Scientist: The target is ferrous iron transport protein A from Bacillota, or possibly one domain of it, and the binder is a nanobody.

Target sequence: MPLSMVNPGQSVILKSIRWGSKLRKKLYDMGLTEGVKITVISDNINGAFIINVRGSRVVLGSSLTNQIIVDVI

Starting nanobody: QVKLQQSGGGLVQPGGSLRLSCAASESISSIYGVGWYRQAPGNQRELVATINRHGITDYADSVKGRFTISRDNAKNTVYLQMNNLEPGDTAVYYCNLPSSTSSGRVQQYWGQGTQVTVSS

The predicted pose of the binder on its target:
């Protein structure tokens, strides 16, 4: 399922990122690699997510959260 | 535990319209995101549309401009309006939502499936 469907307080595992070379590299540089645990901290009215990944907080816009495919733990 | 009841499918001519419904057994005002998936015979299940609790939507490229996902929290129902239907839209359509458990784990819930057939 896409990360955009995950609720605040939930944790998931990154499975894949939909194809898009610049987008994929940007996410990888932020630590969003296959198998990493993602915890959703909050979202806002514009669909931006605040997540915890590798102990750091990252802000993702809705276009990015729709491209990140996750599995349930 | 959430149970999802689907309705609204059927047989329609090309260019026609259908509205799919997915009614939840509990209030969806606390349910953050809903997705519609479809599966044609011999194919993998594919994501069609998503809507989050803020009304932010996303669509598969194949349905953009033709399909509209919406939610009605008062009726605990999510809709997929399908316009200008094509034979390639023929599939079983499934609604899906994640939910949290006491441990913060995602638990997915699926509707029973609704057949949509687009045929001349």
């Amino acid at each position: 399922m896409p990360l955009s469907m995950v609720n605040p307080g939930q944790s998931v595992i990154l499975k894949s990122i939909r194809w898009g070379s610049k987008l994929r590299k940007k996410l990888y540089d932020m630590g969003l690699t296959e198998g990493v645990k993602i915890t959703v901290i909050s979202d806002n009215i514009n669909g931006a997510f605040i997540i915890n990944v590798r102990g750091s907080r990252v802000v993702l816009g809705s276009s990015l959260t729709n491209q990140i495919i996750v599995d349930v733990i | 535990q959430v149970k999802l009841q689907q309705s609204g499918g059927g047989l329609v001519q090309p260019g026609g319209s259908l509205r799919l419904s997915c009614a939840a057994s509990e209030s969806i005002s606390s349910i953050y995101g809903v997705g519609w998936y479809r599966q044609a015979p011999g194919n993998q299940r594919e994501l069609v549309a998503t809507i989050n609790r803020h009304g932010i939507t996303d669509y598969a490229d194949s349905v953009k401009g033709r399909f509209t996902i919406s939610r009605d929290n008062a009726k605990n129902t999510v809709y997929l309006q399908m316009n200008n239907l094509e034979p390639g839209d023929t599939a079983v359509y499934y609604c899906n939502l994640p939910s949290s458990t006491s441990s913060g784990r995602v638990q997915q819930y699926w509707g029973q499936g609704t057949q949509v057939t687009v045929s001349s």

Where is the site?

Colleague: It centres on the target's N-terminal stretch, M1 to V12, and a patch from D43 to N46, and all three nanobody CDR loops reach it. Numbering is sequential along each chain, not by antibody convention. Nothing here is measured: structures and binding effects alike come from computation.

Scientist: Take I31V, Y32N and S100G. In CDR1, I31 has no stable contact and Y32 lies against target N7 and P8; CDR3's S100 meets target Q10.

Colleague: This mutant is predicted to boost binding and becomes the template, the design we build on. N32 hydrogen-bonds with target V6, N7 and D43, and binder G33 gains a backbone-to-backbone bond with target M5. That network may explain the gain, though no mutation is isolated.

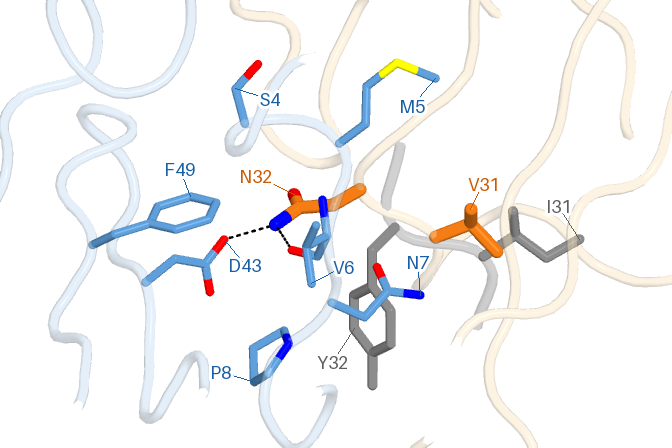
Y32N and I31V near target V6, N7 and D43, with old side chains gray, new ones orange and target residues blue. These views use one predicted model apiece and draw its polar contacts as dashes; only those that persist from model to model count as bonds in the text.

Scientist: What about N52K, R53Y and D58Q in CDR2? N52 grazes target G47, while R53 and D58 form salt bridges with target D43 and R18, respectively.

Colleague: They are predicted to diminish binding sharply. No reliable pose emerges, but losing both charge pairs is a plausible cause.

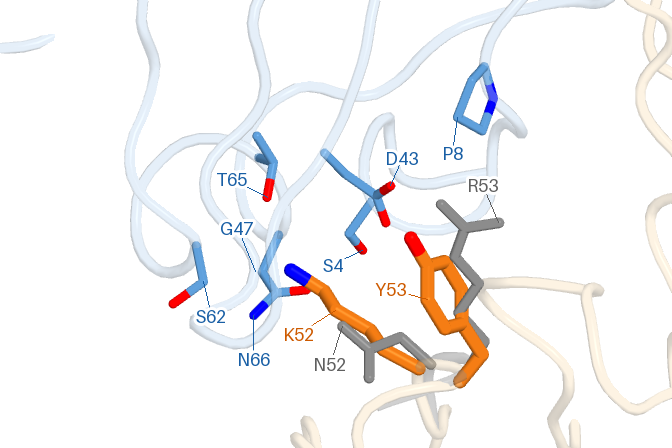
R53Y and N52K overlaid on the template's pose, near target P8, D43 and G47.

Scientist: And V31H? The valine only brushes target N7.

Colleague: Predicted binding is about unchanged, so V31 stays. Histidine brushes the same residue, suggesting a peripheral position.

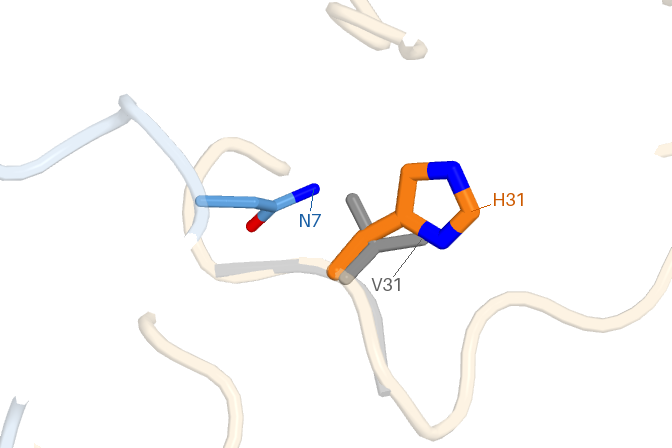
V31H beside target N7.

Scientist: Consider N32R with G104N. N32 bonds with target V6, N7 and D43; CDR3's G104 pairs backbones with target S11.

Colleague: The pair is predicted to diminish binding. The pose is uncertain; either larger side chain might disrupt those bonds.

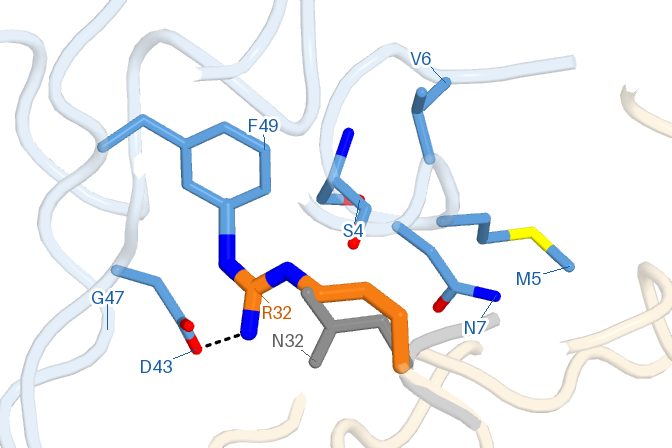
N32R near target V6, N7 and D43.

Scientist: What does G35K do? This CDR1 glycine lightly touches target M5.

Colleague: It is predicted to diminish binding greatly. There is no dependable pose, perhaps because a long, charged side chain fits poorly beside that methionine.

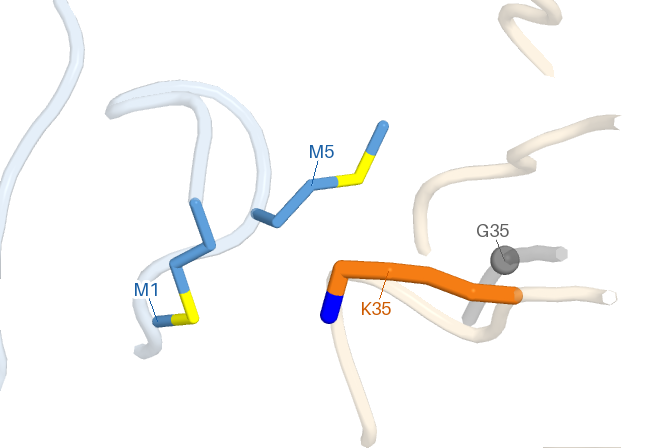
G35K near target M1 and M5.

Scientist: How about P98V and Q107H in CDR3? P98 rests on target M1 and M5; Q107 has no lasting contact.

Colleague: Together they are predicted to boost binding substantially, and both enter the template. V98 meets the same methionines, H107 stays free of the target, and binder N32 shifts its packing from target N7 to M5. These small changes don't explain so large a gain.

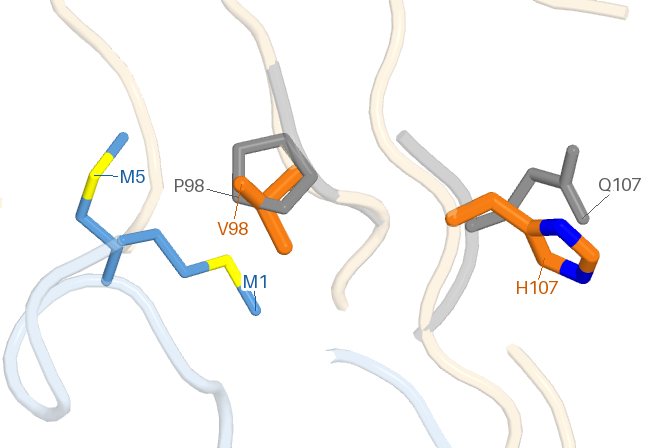
P98V and Q107H with target M1 and M5.

Scientist: And T50A, where CDR2's threonine sits against target M5?

Colleague: The prediction hardly moves, and T50 stays. Alanine still reaches that methionine while other contacts rearrange, so the hydroxyl seems dispensable.

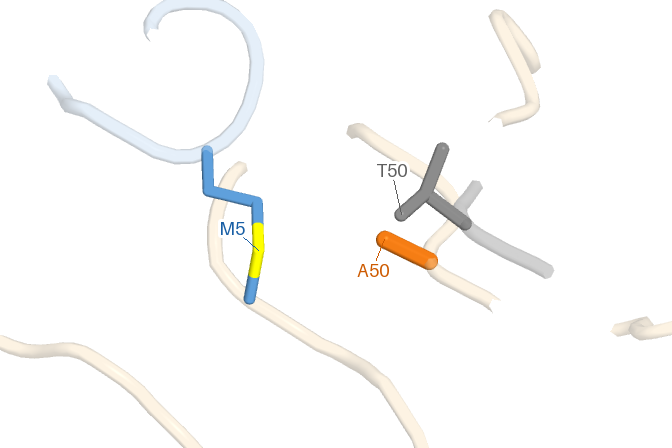
T50A beside target M5.

Scientist: What of S102N, at a CDR3 position without a consistent target contact?

Colleague: Binding is predicted to stay about level. Asparagine finds no partner either, and the template keeps serine.

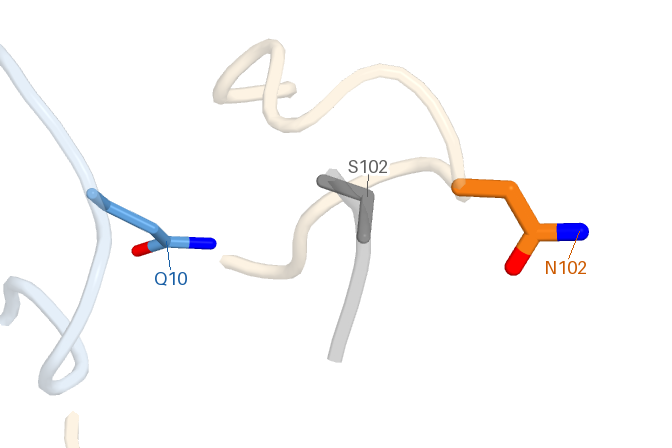
S102N with target Q10.

Scientist: Suppose we make G33L, where glycine pairs backbones with target M5.

Colleague: That is predicted to diminish binding severely. No clear pose results; the close backbone approach probably leaves little room for a side chain.

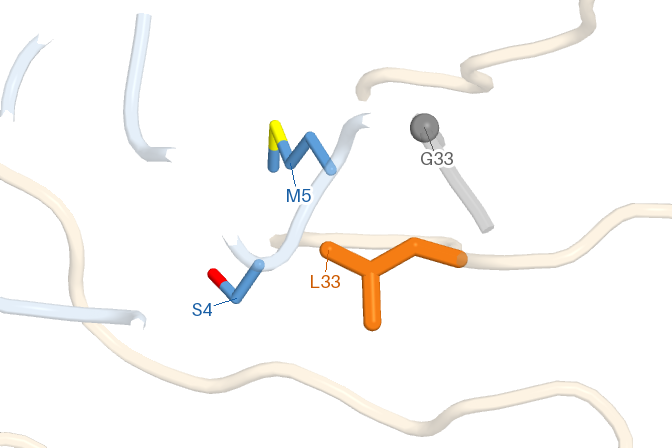
G33L near target S4 and M5.

Scientist: And S30T with G33R? In CDR1, S30 has a backbone hydrogen bond with target N7, and G33 has its bond with target M5.

Colleague: Predicted binding is greatly diminished. T30 loses contact, while R33 lies against target S4 and M5 and bonds to the S4 backbone. Those contacts apparently cannot replace the original bonds.

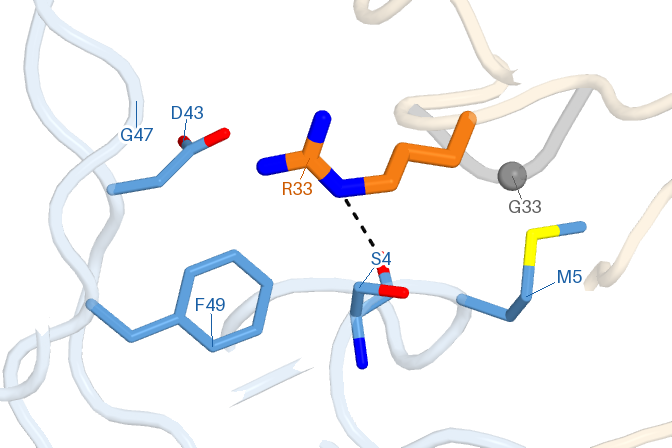
G33R near target S4, M5 and D43, with the old binder overlaid on the new pose.

Scientist: What about N52H and S99D? The old residues skim target G47 and Q10, respectively.

Colleague: This mutant is predicted to diminish binding. H52 bonds with target D43 and D99 grazes target N7 and Q10, but binder H54 loses its bond to the target's N44 backbone, possibly a poor trade.

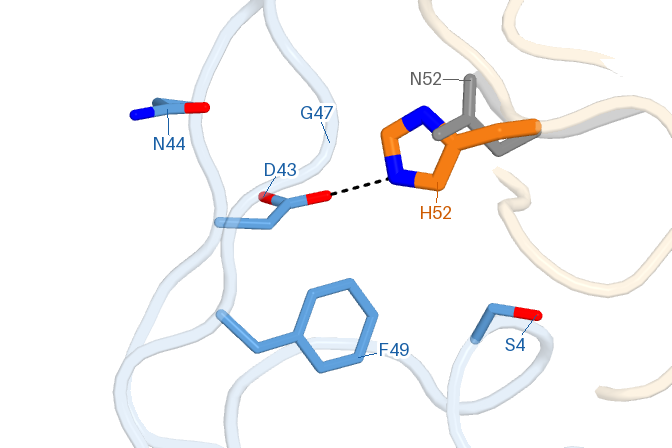
N52H near target D43, N44 and G47.

Scientist: Take G33V, H54V and G100P. G33 bonds with target M5, H54 engages target N44 and I45, and G100 brushes target Q10.

Colleague: The trio is predicted to diminish binding steeply, and no trustworthy pose emerges. Crowding at position 33 would fit earlier mutants, though the other mutations may contribute.

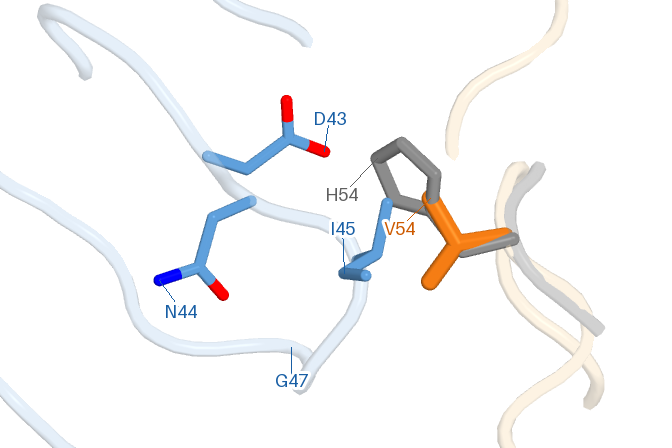
H54V overlaid on the template's pose, near target D43, N44 and I45.

Scientist: How do S30E, V31R and R105K fare? S30 bonds with target N7, V31 grazes it, and CDR3's R105 has no stable partner.

Colleague: They are predicted to diminish binding markedly. E30 loses contact, while R31 and K105 gain backbone bonds with target N7 and Q10, respectively. Binder N32 loses its hold on target M5, V6 and N7, which likely outweighs those gains.

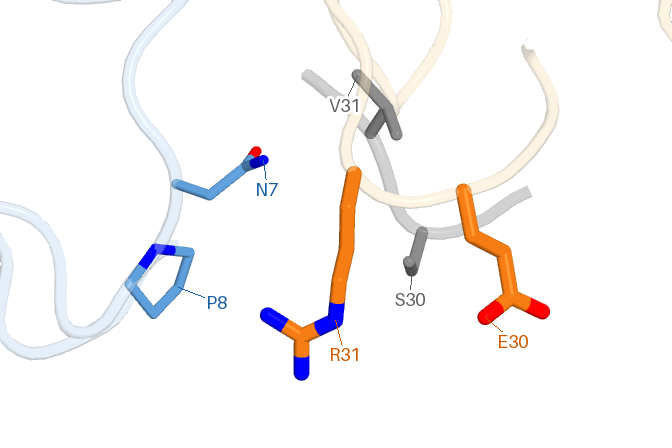
V31R and S30E near target N7 and P8.

Scientist: And N32S alone? The asparagine touches target M5 and bonds with target V6, N7 and D43.

Colleague: By itself, it is predicted to diminish binding greatly. Serine bonds to the target's M5 backbone, and binder G33 loses its own bond there. Serine is probably too short to span asparagine's partners.

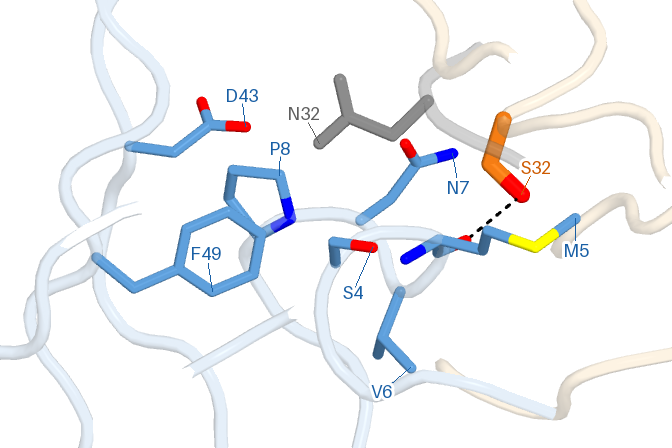
N32S among target M5, V6, N7 and D43.

Scientist: Consider S30G, N32Y and H107Q. S30 bonds with target N7, N32 holds that same network, and H107 has no regular contact.

Colleague: Binding is predicted to diminish sharply. None of the new residues keeps a target contact, and although binder R53 gains a bond with target N7, G33 loses its backbone pairing. CDR1 seems to disengage.

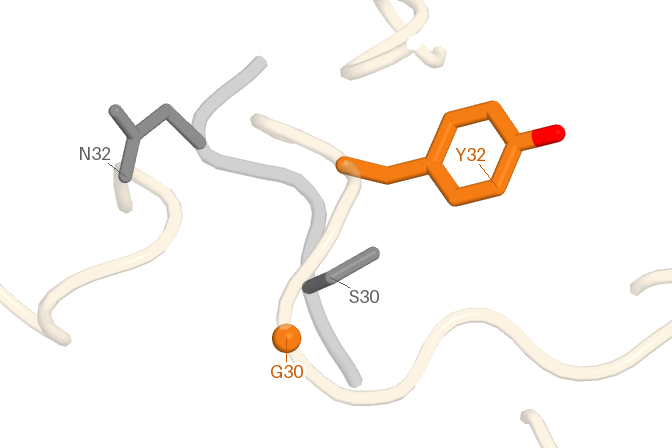
N32Y and S30G, with the old binder overlaid on the new pose and no target residue close enough to draw.

Scientist: What about N32A, G100M and Q108Y? N32 has its network, G100 skims target Q10, and CDR3's Q108 leans on target M1.

Colleague: The combination is predicted to diminish binding heavily. With the pose unresolved, loss of the N32 amide is only a suspect.

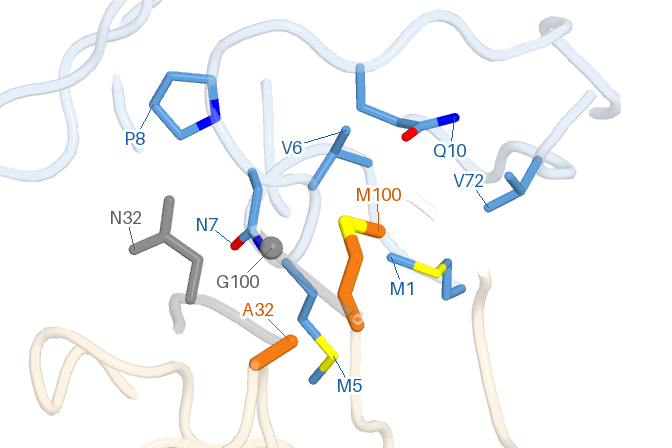
N32A and G100M near target V6, N7 and Q10.

Scientist: And G33T with D58L? G33 pairs with target M5, and D58 rests against target N66.

Colleague: These are predicted to diminish binding severely. No convincing pose appears; a side chain at 33 may again be responsible, though D58L could contribute.

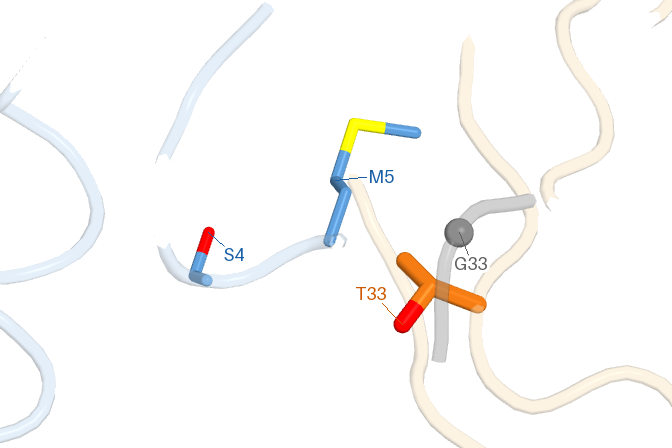
G33T near target S4 and M5.

Scientist: What happens with G100L? The glycine just brushes target Q10.

Colleague: It is predicted to boost binding and joins the template. Leucine settles against target N7, binder V98 and S99 gain backbone bonds with that residue, and binder T101 bonds with target Q10. Replacing flexible glycine with leucine may steady the loop.

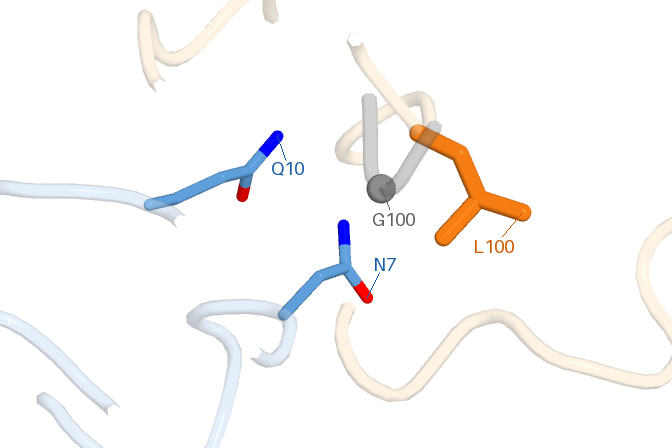
G100L beside target N7 and Q10.

Scientist: How about N32Y with V98P? N32 bonds with target V6, N7 and D43; V98 touches target M1 and M5 and has a backbone bond with N7.

Colleague: Restoring these starting residues is predicted to diminish binding greatly. Y32 packs broadly and bonds with target N7 and D43, and P98 keeps both methionines. However, backbone bonds to target M5, V6 and Q10 disappear, as does position 98's bond with N7, which suggests that extra packing cannot replace them.

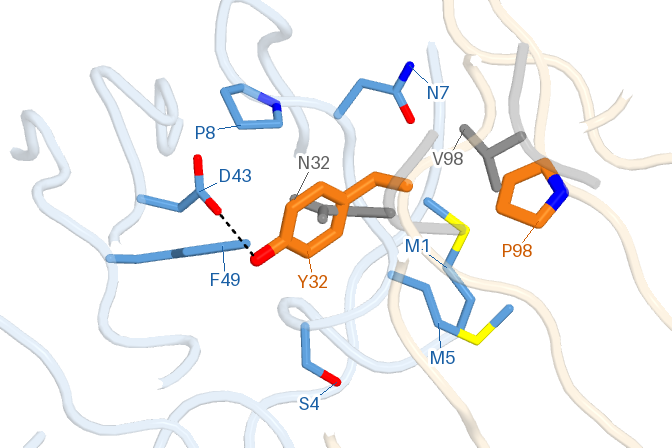
N32Y and V98P near target M1, M5, N7 and D43.

Scientist: Which design comes out best overall?

Colleague: The one carrying I31V, Y32N, P98V, S100L (by way of glycine) and Q107H. Together these are predicted to boost binding greatly over the start, with a confidently modelled interface.

Final nanobody: QVKLQQSGGGLVQPGGSLRLSCAASESISSVNGVGWYRQAPGNQRELVATINRHGITDYADSVKGRFTISRDNAKNTVYLQMNNLEPGDTAVYYCNLVSLTSSGRVHQYWGQGTQVTVSS

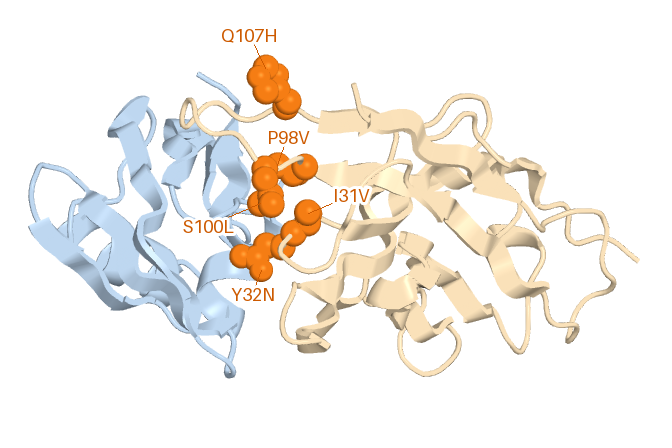
The final complex, with the target pale blue, the binder pale orange and side chains that differ from the start as orange spheres.

Scientist: So what does this target want from a binder?

Colleague: The predictions favor close backbone contact with its N-terminal stretch. In CDR1, that means asparagine at 32, linking target V6, N7 and D43, and glycine at 33 against target M5. In CDR2, they favor keeping positively charged R53 opposite target D43 and hydrogen-bonding H54 beside target N44, though neither is changed alone. In CDR3, they favor hydrophobic side chains: leucine at 100 against target N7, and valine at 98 on the target's methionines, although its gain comes jointly with H107. Binder G104 and V106 add backbone pairing and packing.

Binder positions 31, 50 and 102 appear to tolerate the single mutations tried. The predictions argue against replacing N32, adding a side chain at 33, putting lysine at 35, or trading backbone hydrogen bonds for bulk.